Designing a nanobody against UPF0102 protein AMJ80_09930

The target is UPF0102 protein AMJ80_09930, a bacterial protein.

Target sequence: MKKSTGNRGEKLACKYIKKHAMKILETNYRALRGEIDIIAQEDCRIVFIEVKTNNAGSGVPPELRVNPAKQRQIGKIAQAYLQKTGKYGIDCRFDVIGVILHDKGKHEITHIRDAFWLQGNI

Starting nanobody, numbered sequentially from its first residue: QVKLQESGGGLVQPGGSLRLSCASSVPISSLNLMGWYRQAPGKQRELVAGINYGGGTKYADSVKGRFTISRDDAKNTVFLQMNSLTTEDTAVYYCNARIITRFSDKKYWGQGTQVTVSS

Predicted complex (target, then binder):
Amino acid sequence: MKKSTGNRGEKLACKYIKKHAMKILETNYRALRGEIDIIAQEDCRIVFIEVKTNNAGSGVPPELRVNPAKQRQIGKIAQAYLQKTGKYGIDCRFDVIGVILHDKGKHEITHIRDAFWLQGNI
Amino acid sequence: QVKLQESGGGLVQPGGSLRLSCASSVPISSLNLMGWYRQAPGKQRELVAGINYGGGTKYADSVKGRFTISRDDAKNTVFLQMNSLTTEDTAVYYCNARIITRFSDKKYWGQGTQVTVSS
């Protein structure tokens, strides 16, 4: 039941990404009964991005760490994407973008570059 | 504040092995990433190996297959096993820890330990 909040967070993350010299390749990429929120390119690197959105008034700080099960799921989806698009052997990175929504349309973004690494090959 | 203490550096012959240790003043389960960087004279500090909260690892291409990073949460220690050393591995090796919070991405560094590979 956070669809509208998540949609705003994702849109703001997309604007942030474009502003910081990255090209969006996909949004809400779905495979293997899961999803990667944003797939972007920075120079010669593919960046897989998890977006975490909270309202400032919730009183609960966002947890920007991605748990091991989610890391594995994201990794499998990323591999499926690279295979489908023929992007074999391309350098990859996994980022987190935290978005905090404030009143009057204001927001706060934290971009955690290289937030986790996968076990095994990708 | 996180304090990191490296140990295990020294002089070794080419083809030899060393095991570096990095002890943390806080539980390493509370740190997002830990890793080893190295800096040879006149060069920039570069990532050698890293391990994240979930056990995922990353290695520089120059050390893949030769170095292994591991962690022991009970001992609050991260290890770097370095095998098949060459003179190109000569550097000061630094332990690094990273805490990611809602508002900050803080990095902490150890004092470094010298690794010298020479015949």

Every structure here is a computed model, and every verdict on binding comes from a predicted interface score, not from a laboratory measurement.

Problem: The first trial makes a double swap, Gly56Ser/Arg98Phe. In the parent sequence, Gly56 in CDR2 lies only loosely near the target's Trp117, Leu118 and Gln119, while the side chain of Arg98 in CDR3 hydrogen-bonds to the backbone of the target's Arg113 and Asp114. What does the pair do to predicted binding?

Solution: Predicted binding is weaker, and the parent sequence stays. The model does not place the variant confidently, so no new contacts can be read. Phe cannot make the hydrogen bonds that Arg98 made, which may contribute, but the two swaps are not separated.

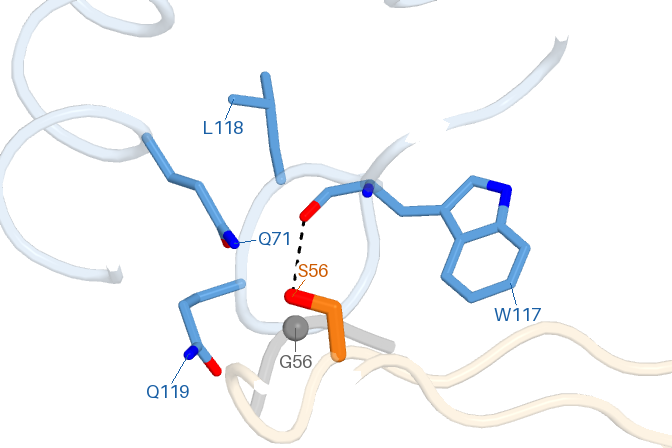
Close-up of Gly56Ser, old side chain in gray and new one in orange, with the target's Gln71, Trp117, Leu118 and Gln119 in blue. The close-ups each come from a single predicted structure, whose polar contacts are dashed; the description keeps to bonds found in a majority of the models.

Problem: Next comes Gly54Arg/Phe103Leu, again on the starting nanobody. Gly54, in CDR2, has only slight contact with the target's Pro68, Gln71 and Gln119. Phe103, in CDR3, packs against the target's Ile100 and Glu108. Is a long charged side chain at one site and a smaller greasy one at the other an improvement?

Solution: The variant underperforms the parent in silico and is set aside. Its pose is too uncertain to show what replaces the old contacts. Leu lacks the aromatic ring of Phe, and Arg brings bulk and charge where there was no side chain; either could matter, and this trial cannot say which.

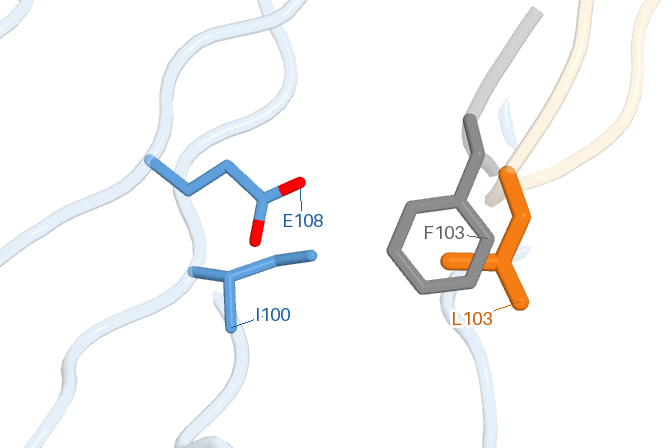
Close-up of Phe103Leu, the variant laid onto the earlier design's pose, with the target's Ile100 and Glu108.

Problem: Ile100Val is a small change in CDR3. Ile100 packs against the target's Leu64 and Ile112, both hydrophobic. Can a slightly smaller hydrophobic side chain do the same work?

Solution: Here the swap is expected to reduce affinity, so Ile100 remains. No reliable pose is available for Val100. Both residues are hydrophobic and differ little in size, so the contacts do not really explain the drop.

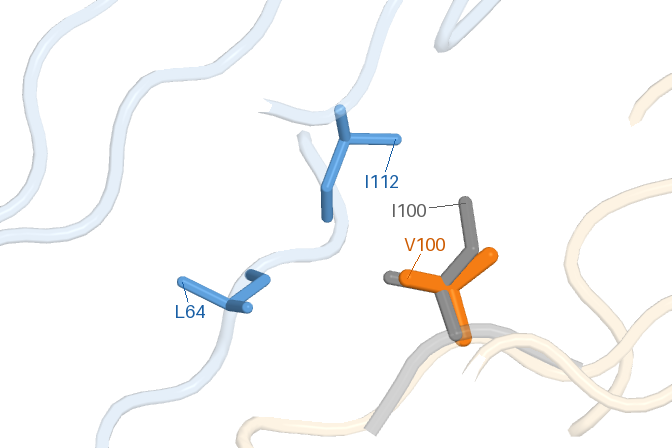
Close-up of Ile100Val, with the target's Leu64 and Ile112.

Problem: Leu33Val trims a hydrophobic residue in CDR1. Leu33 rests against the target's Trp117, a large aromatic surface. Does the shorter side chain suffice?

Solution: Predicted affinity decreases, and the parent sequence is kept. The new contacts cannot be read with confidence. A plausible reason is size: Val has less surface to offer a residue as large as Trp117.

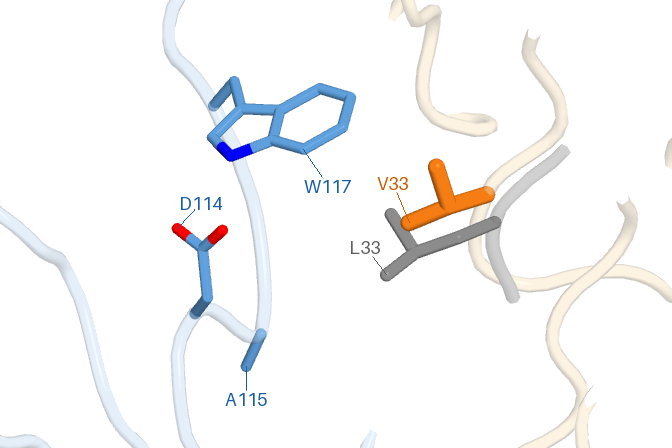
Close-up of Leu33Val, with the target's Asp114, Ala115 and Trp117.

Problem: Ser104Arg places a long, positively charged side chain in CDR3, where Ser104 has no lasting contact with the target. Can the added reach find a partner?

Solution: Predicted binding is essentially unchanged, so the swap is not carried forward. The model gives no trustworthy placement for Arg104. As the original Ser touched nothing steadily, there was probably little to lose, and no gain is evident.

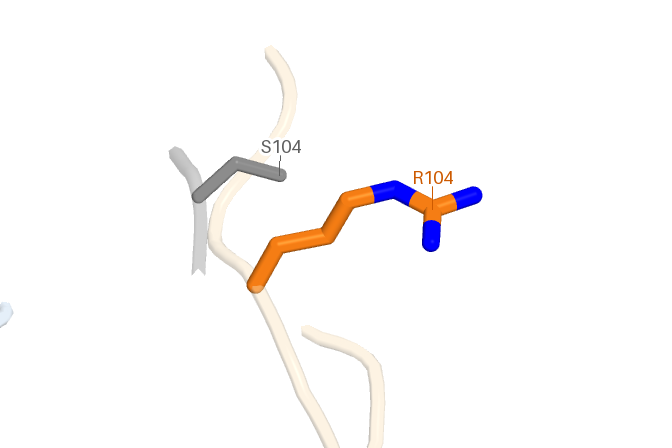
Close-up of Ser104Arg, with no target residue close enough to be drawn.

Problem: Lys58Val removes a charge from CDR2. Lys58 forms a salt bridge with the target's Asp114 and also lies against its Trp117. Would a purely hydrophobic residue serve better beside that tryptophan?

Solution: It would not, according to the model: predicted binding is reduced and Lys58 stays. The variant's contacts remain unresolved. Val is shorter and nonpolar, so it can neither pair with Asp114 nor offer any polar group, a likely handicap here.

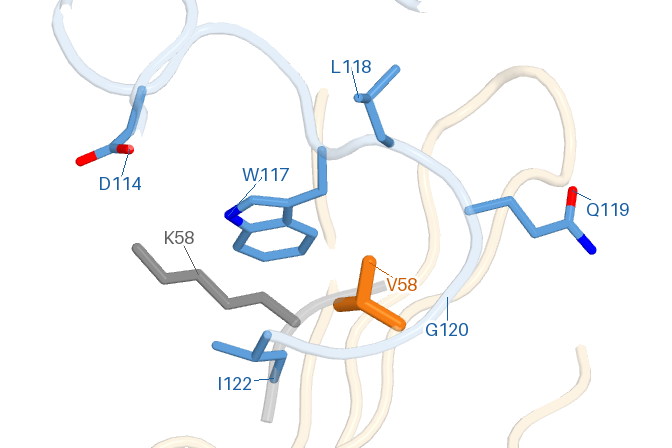
Close-up of Lys58Val, with the target's Asp114, Trp117, Leu118, Gln119, Gly120 and Ile122.

Problem: Asn52Arg changes a well-connected CDR2 residue. The side chain of Asn52 hydrogen-bonds to the target's Gln71 and to the backbone of Trp117, and it packs against Phe116. Can a much longer, charged side chain take over?

Solution: The parent sequence outperforms this variant in silico and remains in place. Arg52 has no dependable modelled position. Its far greater length probably fits poorly where a compact polar side chain had made several contacts.

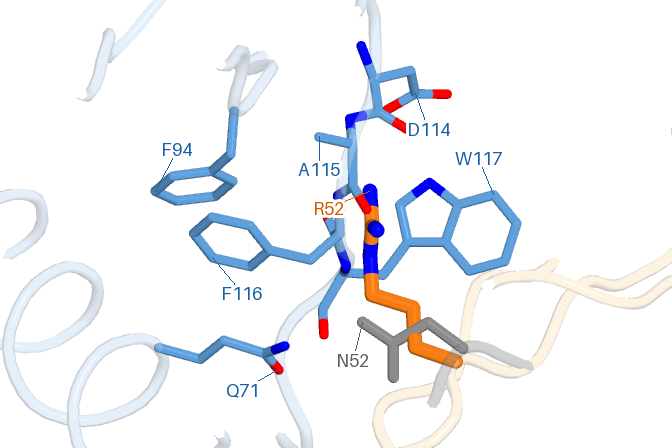
Close-up of Asn52Arg, the variant laid onto the earlier design's pose, with the target's Gln71, Phe94, Asp114, Ala115, Phe116 and Trp117.

Problem: Asp105Glu keeps the negative charge in CDR3 but lengthens the side chain. Asp105 has no steady contact with the target. Does the extra length matter?

Solution: Predicted binding is stronger, and Glu105 joins the parent sequence. The new residue packs against the target's Ile112, which its longer side chain probably makes possible. Nearby contacts shift too: Ile100 gains Arg65 and Phe103 gains Pro61, while Asn32 loses Arg65 and Arg102 loses Pro61.

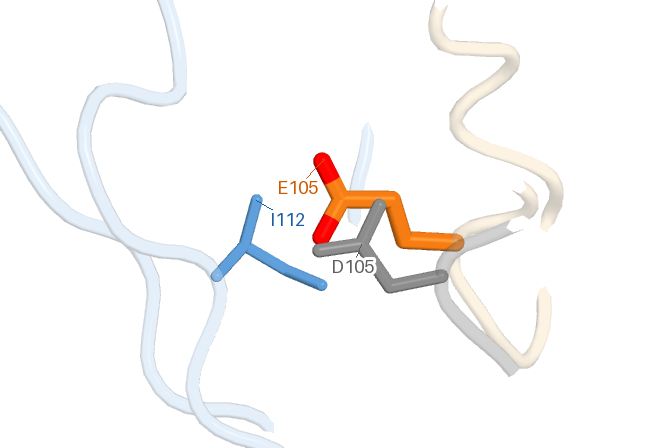
Close-up of Asp105Glu, with the target's Ile112.

Problem: On the Glu105 parent, Ile100Trp/Phe103Val exchanges sizes within CDR3. Ile100 now packs against the target's Leu64, Arg65, Ile112 and Ala115, and Phe103 against its Pro61. What happens when the larger side chain sits at position 100 instead?

Solution: No clear change in predicted affinity follows, and the parent sequence stands. Trp100 keeps Leu64, Ile112 and Ala115 but not Arg65; Val103 has only faint contact with Thr110; Leu33 gains Ala115. Gains and losses may offset each other, though the pair cannot be untangled.

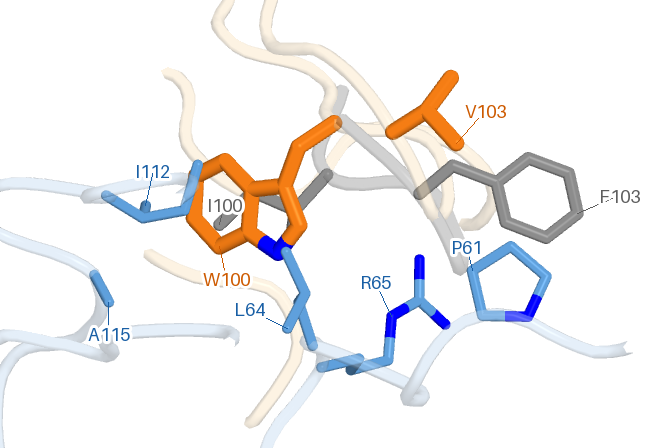
Close-up of Ile100Trp/Phe103Val, with the target's Pro61, Leu64, Arg65, Ile112 and Ala115.

Problem: Asn52Asp/Arg102Tyr alters CDR2 and CDR3 together. In the current parent, the side chain of Asn52 hydrogen-bonds to the backbone of the target's Trp117, while Arg102 only grazes the stretch from Val60 to Arg65. How does the pair fare?

Solution: The variant is expected to enhance affinity, and both swaps are carried forward. Asp52 keeps the bond to Trp117's backbone. Tyr102 packs against the target's Glu50, Lys52, Val66 and Val96, and its backbone pairs with that of Leu64. Tyr53 also gains a hydrogen bond to Val66's backbone and packing on Pro68, and Leu33 gains Ala115, whereas Ile100 loses Leu64 and Arg65 and Phe103 loses Pro61. The broad aromatic contact of Tyr102 is a likely contributor, but neither swap was tested alone.

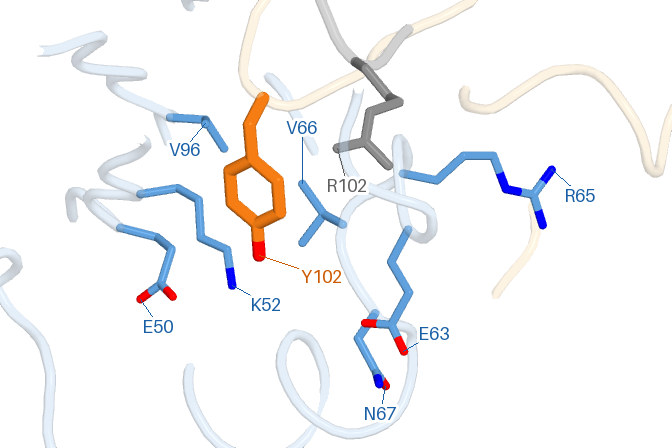
Close-up of Arg102Tyr, the old binder laid onto the new pose, with the target's Glu50, Lys52, Glu63, Arg65, Val66, Asn67 and Val96.

Problem: Ser29Ala removes a hydroxyl group from CDR1. Ser29 meets the target through its own backbone, which hydrogen-bonds to Arg65. Is the side chain needed?

Solution: Predicted binding holds level, so Ser29 is retained. Ala29 makes the same backbone bond to Arg65, and Phe103 gains packing on the target's Val99. The side-chain hydroxyl therefore seems to matter little.

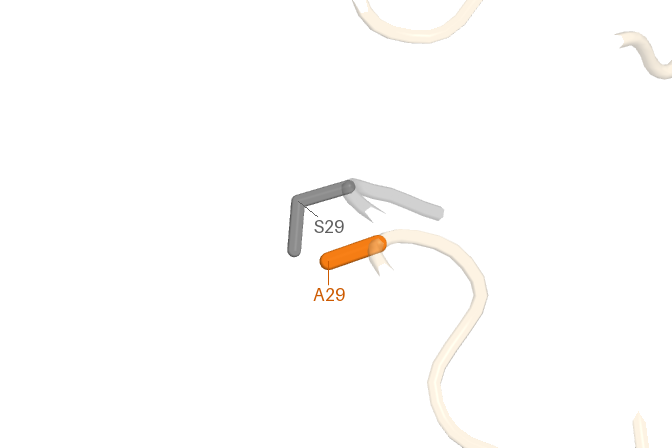
Close-up of Ser29Ala, with no target residue close enough to be drawn.

Problem: Lys58Gln returns to the CDR2 residue that pairs with the target's Asp114 and lies against Trp117. This time the replacement is neutral but still polar. Is the charge essential?

Solution: The variant performs about as well as the parent in silico, and Lys58 stays. Gln58 loses the salt bridge but still packs against Trp117. That suggests the charge is not indispensable in the model, provided a polar side chain of reasonable length remains.

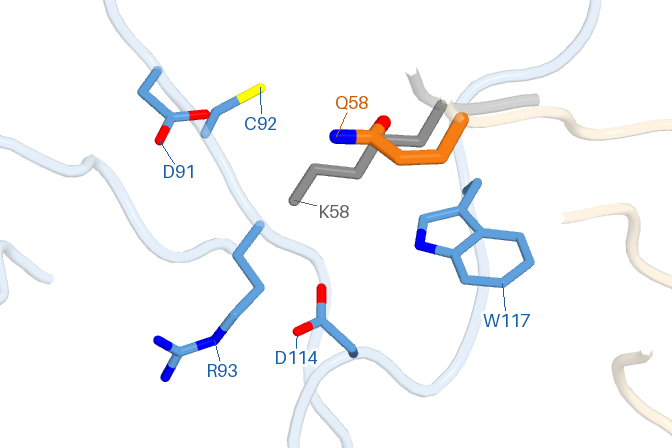
Close-up of Lys58Gln, with the target's Asp91, Cys92, Arg93, Asp114 and Trp117.

Problem: Gly50Asp puts a charged side chain where CDR2 had none. Gly50 sits close to the target's Trp117 with only marginal contact. Is there room for more?

Solution: Predicted affinity falls sharply, and the swap is rejected. The model cannot settle on a pose. Bulk and negative charge introduced beside a large aromatic residue are the probable trouble.

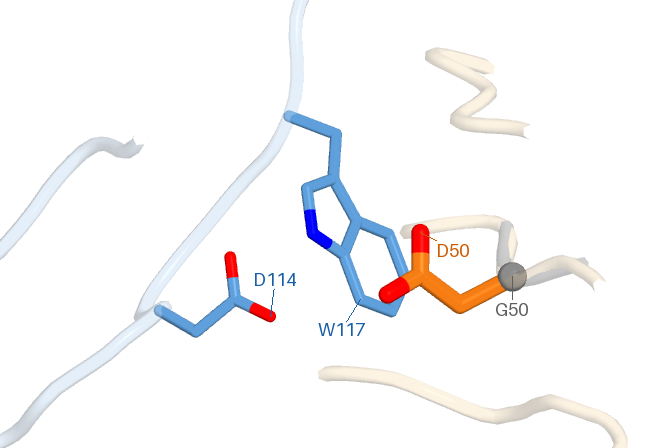
Close-up of Gly50Asp, the variant laid onto the earlier design's pose, with the target's Asp114 and Trp117.

Problem: Arg98Lys swaps one positive residue for another in CDR3. The side chain of Arg98 hydrogen-bonds to the backbone of the target's Arg113 and Asp114. Can Lys stand in for it?

Solution: Predicted binding is unchanged, and Arg98 remains. Lys98 has no steady contact with the target, so the lost hydrogen bonds appear to carry little weight in the prediction. The shared positive charge may help explain the tolerance.

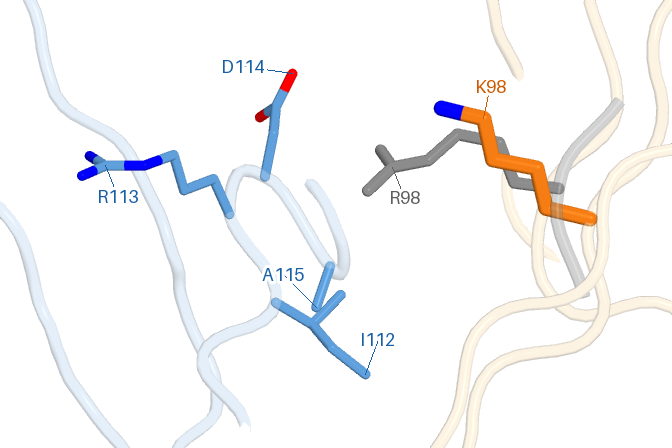
Close-up of Arg98Lys, with the target's Ile112, Arg113, Asp114 and Ala115.

Problem: Ile100Val is tried again, now with Asp52, Tyr102 and Glu105 in place. In this parent, Ile100 packs against the target's Ile112 and Ala115 and no longer against Leu64. Does the new setting alter the answer?

Solution: It does: predicted binding is improved, and Val100 enters the parent sequence. Val100 packs against the same two residues, so the contacts alone do not explain the gain. The smaller side chain may simply suit the rearranged surroundings better.

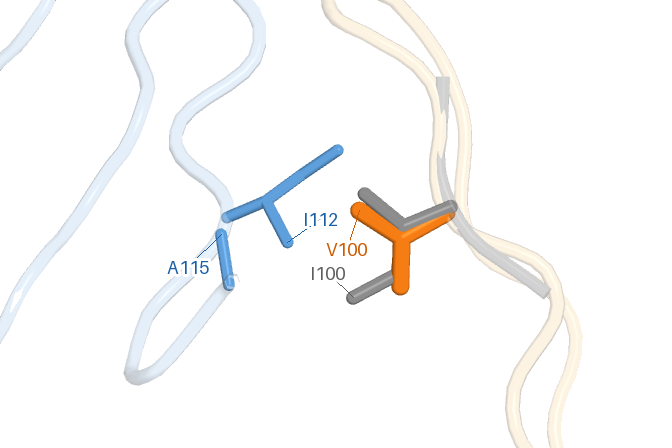
Close-up of Ile100Val, with the target's Ile112 and Ala115.

The overall best design is this last one, carrying Asn52Asp, Ile100Val, Arg102Tyr and Asp105Glu. Its predicted binding is far stronger than that of the starting nanobody, though confidence in the modelled interface is only moderate.

Final nanobody: QVKLQESGGGLVQPGGSLRLSCASSVPISSLNLMGWYRQAPGKQRELVAGIDYGGGTKYADSVKGRFTISRDDAKNTVFLQMNSLTTEDTAVYYCNARIVTYFSEKKYWGQGTQVTVSS

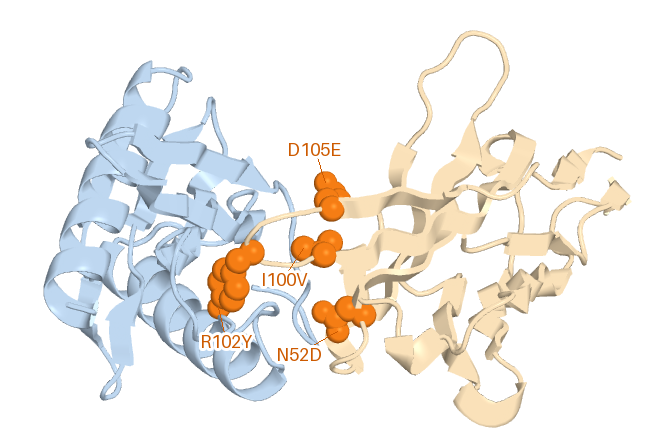
The whole final complex, target in pale blue and binder in pale orange, with the side chains that differ from the start as orange spheres.

What does this target want from a binder? The predictions favor a CDR3 that offers hydrophobic and aromatic surface. Tyr102 spans the target's Glu50, Lys52, Leu64, Arg65, Val66 and Val96, Phe103 packs nearby, and a modest hydrophobic residue at 100 meets Ile112 and Ala115. The best size at 100 depends on its neighbors, since Val lost in one setting and gained in another. Glu at 105 is favored over Asp, probably for its reach to Ile112.

Around the target's Trp117, the predictions favor Leu at 33, a compact polar residue at 52, and Lys or Gln rather than Val at 58. Position 50 is best left as Gly, and Arg at 52 is best avoided. Position 98 accepts Arg or Lys. The doubts about Phe98, Leu103 and the glycines at 54 and 56 are weaker, because those swaps were tested only in pairs, and the separate shares of Asp52 and Tyr102 in their joint gain are likewise unknown.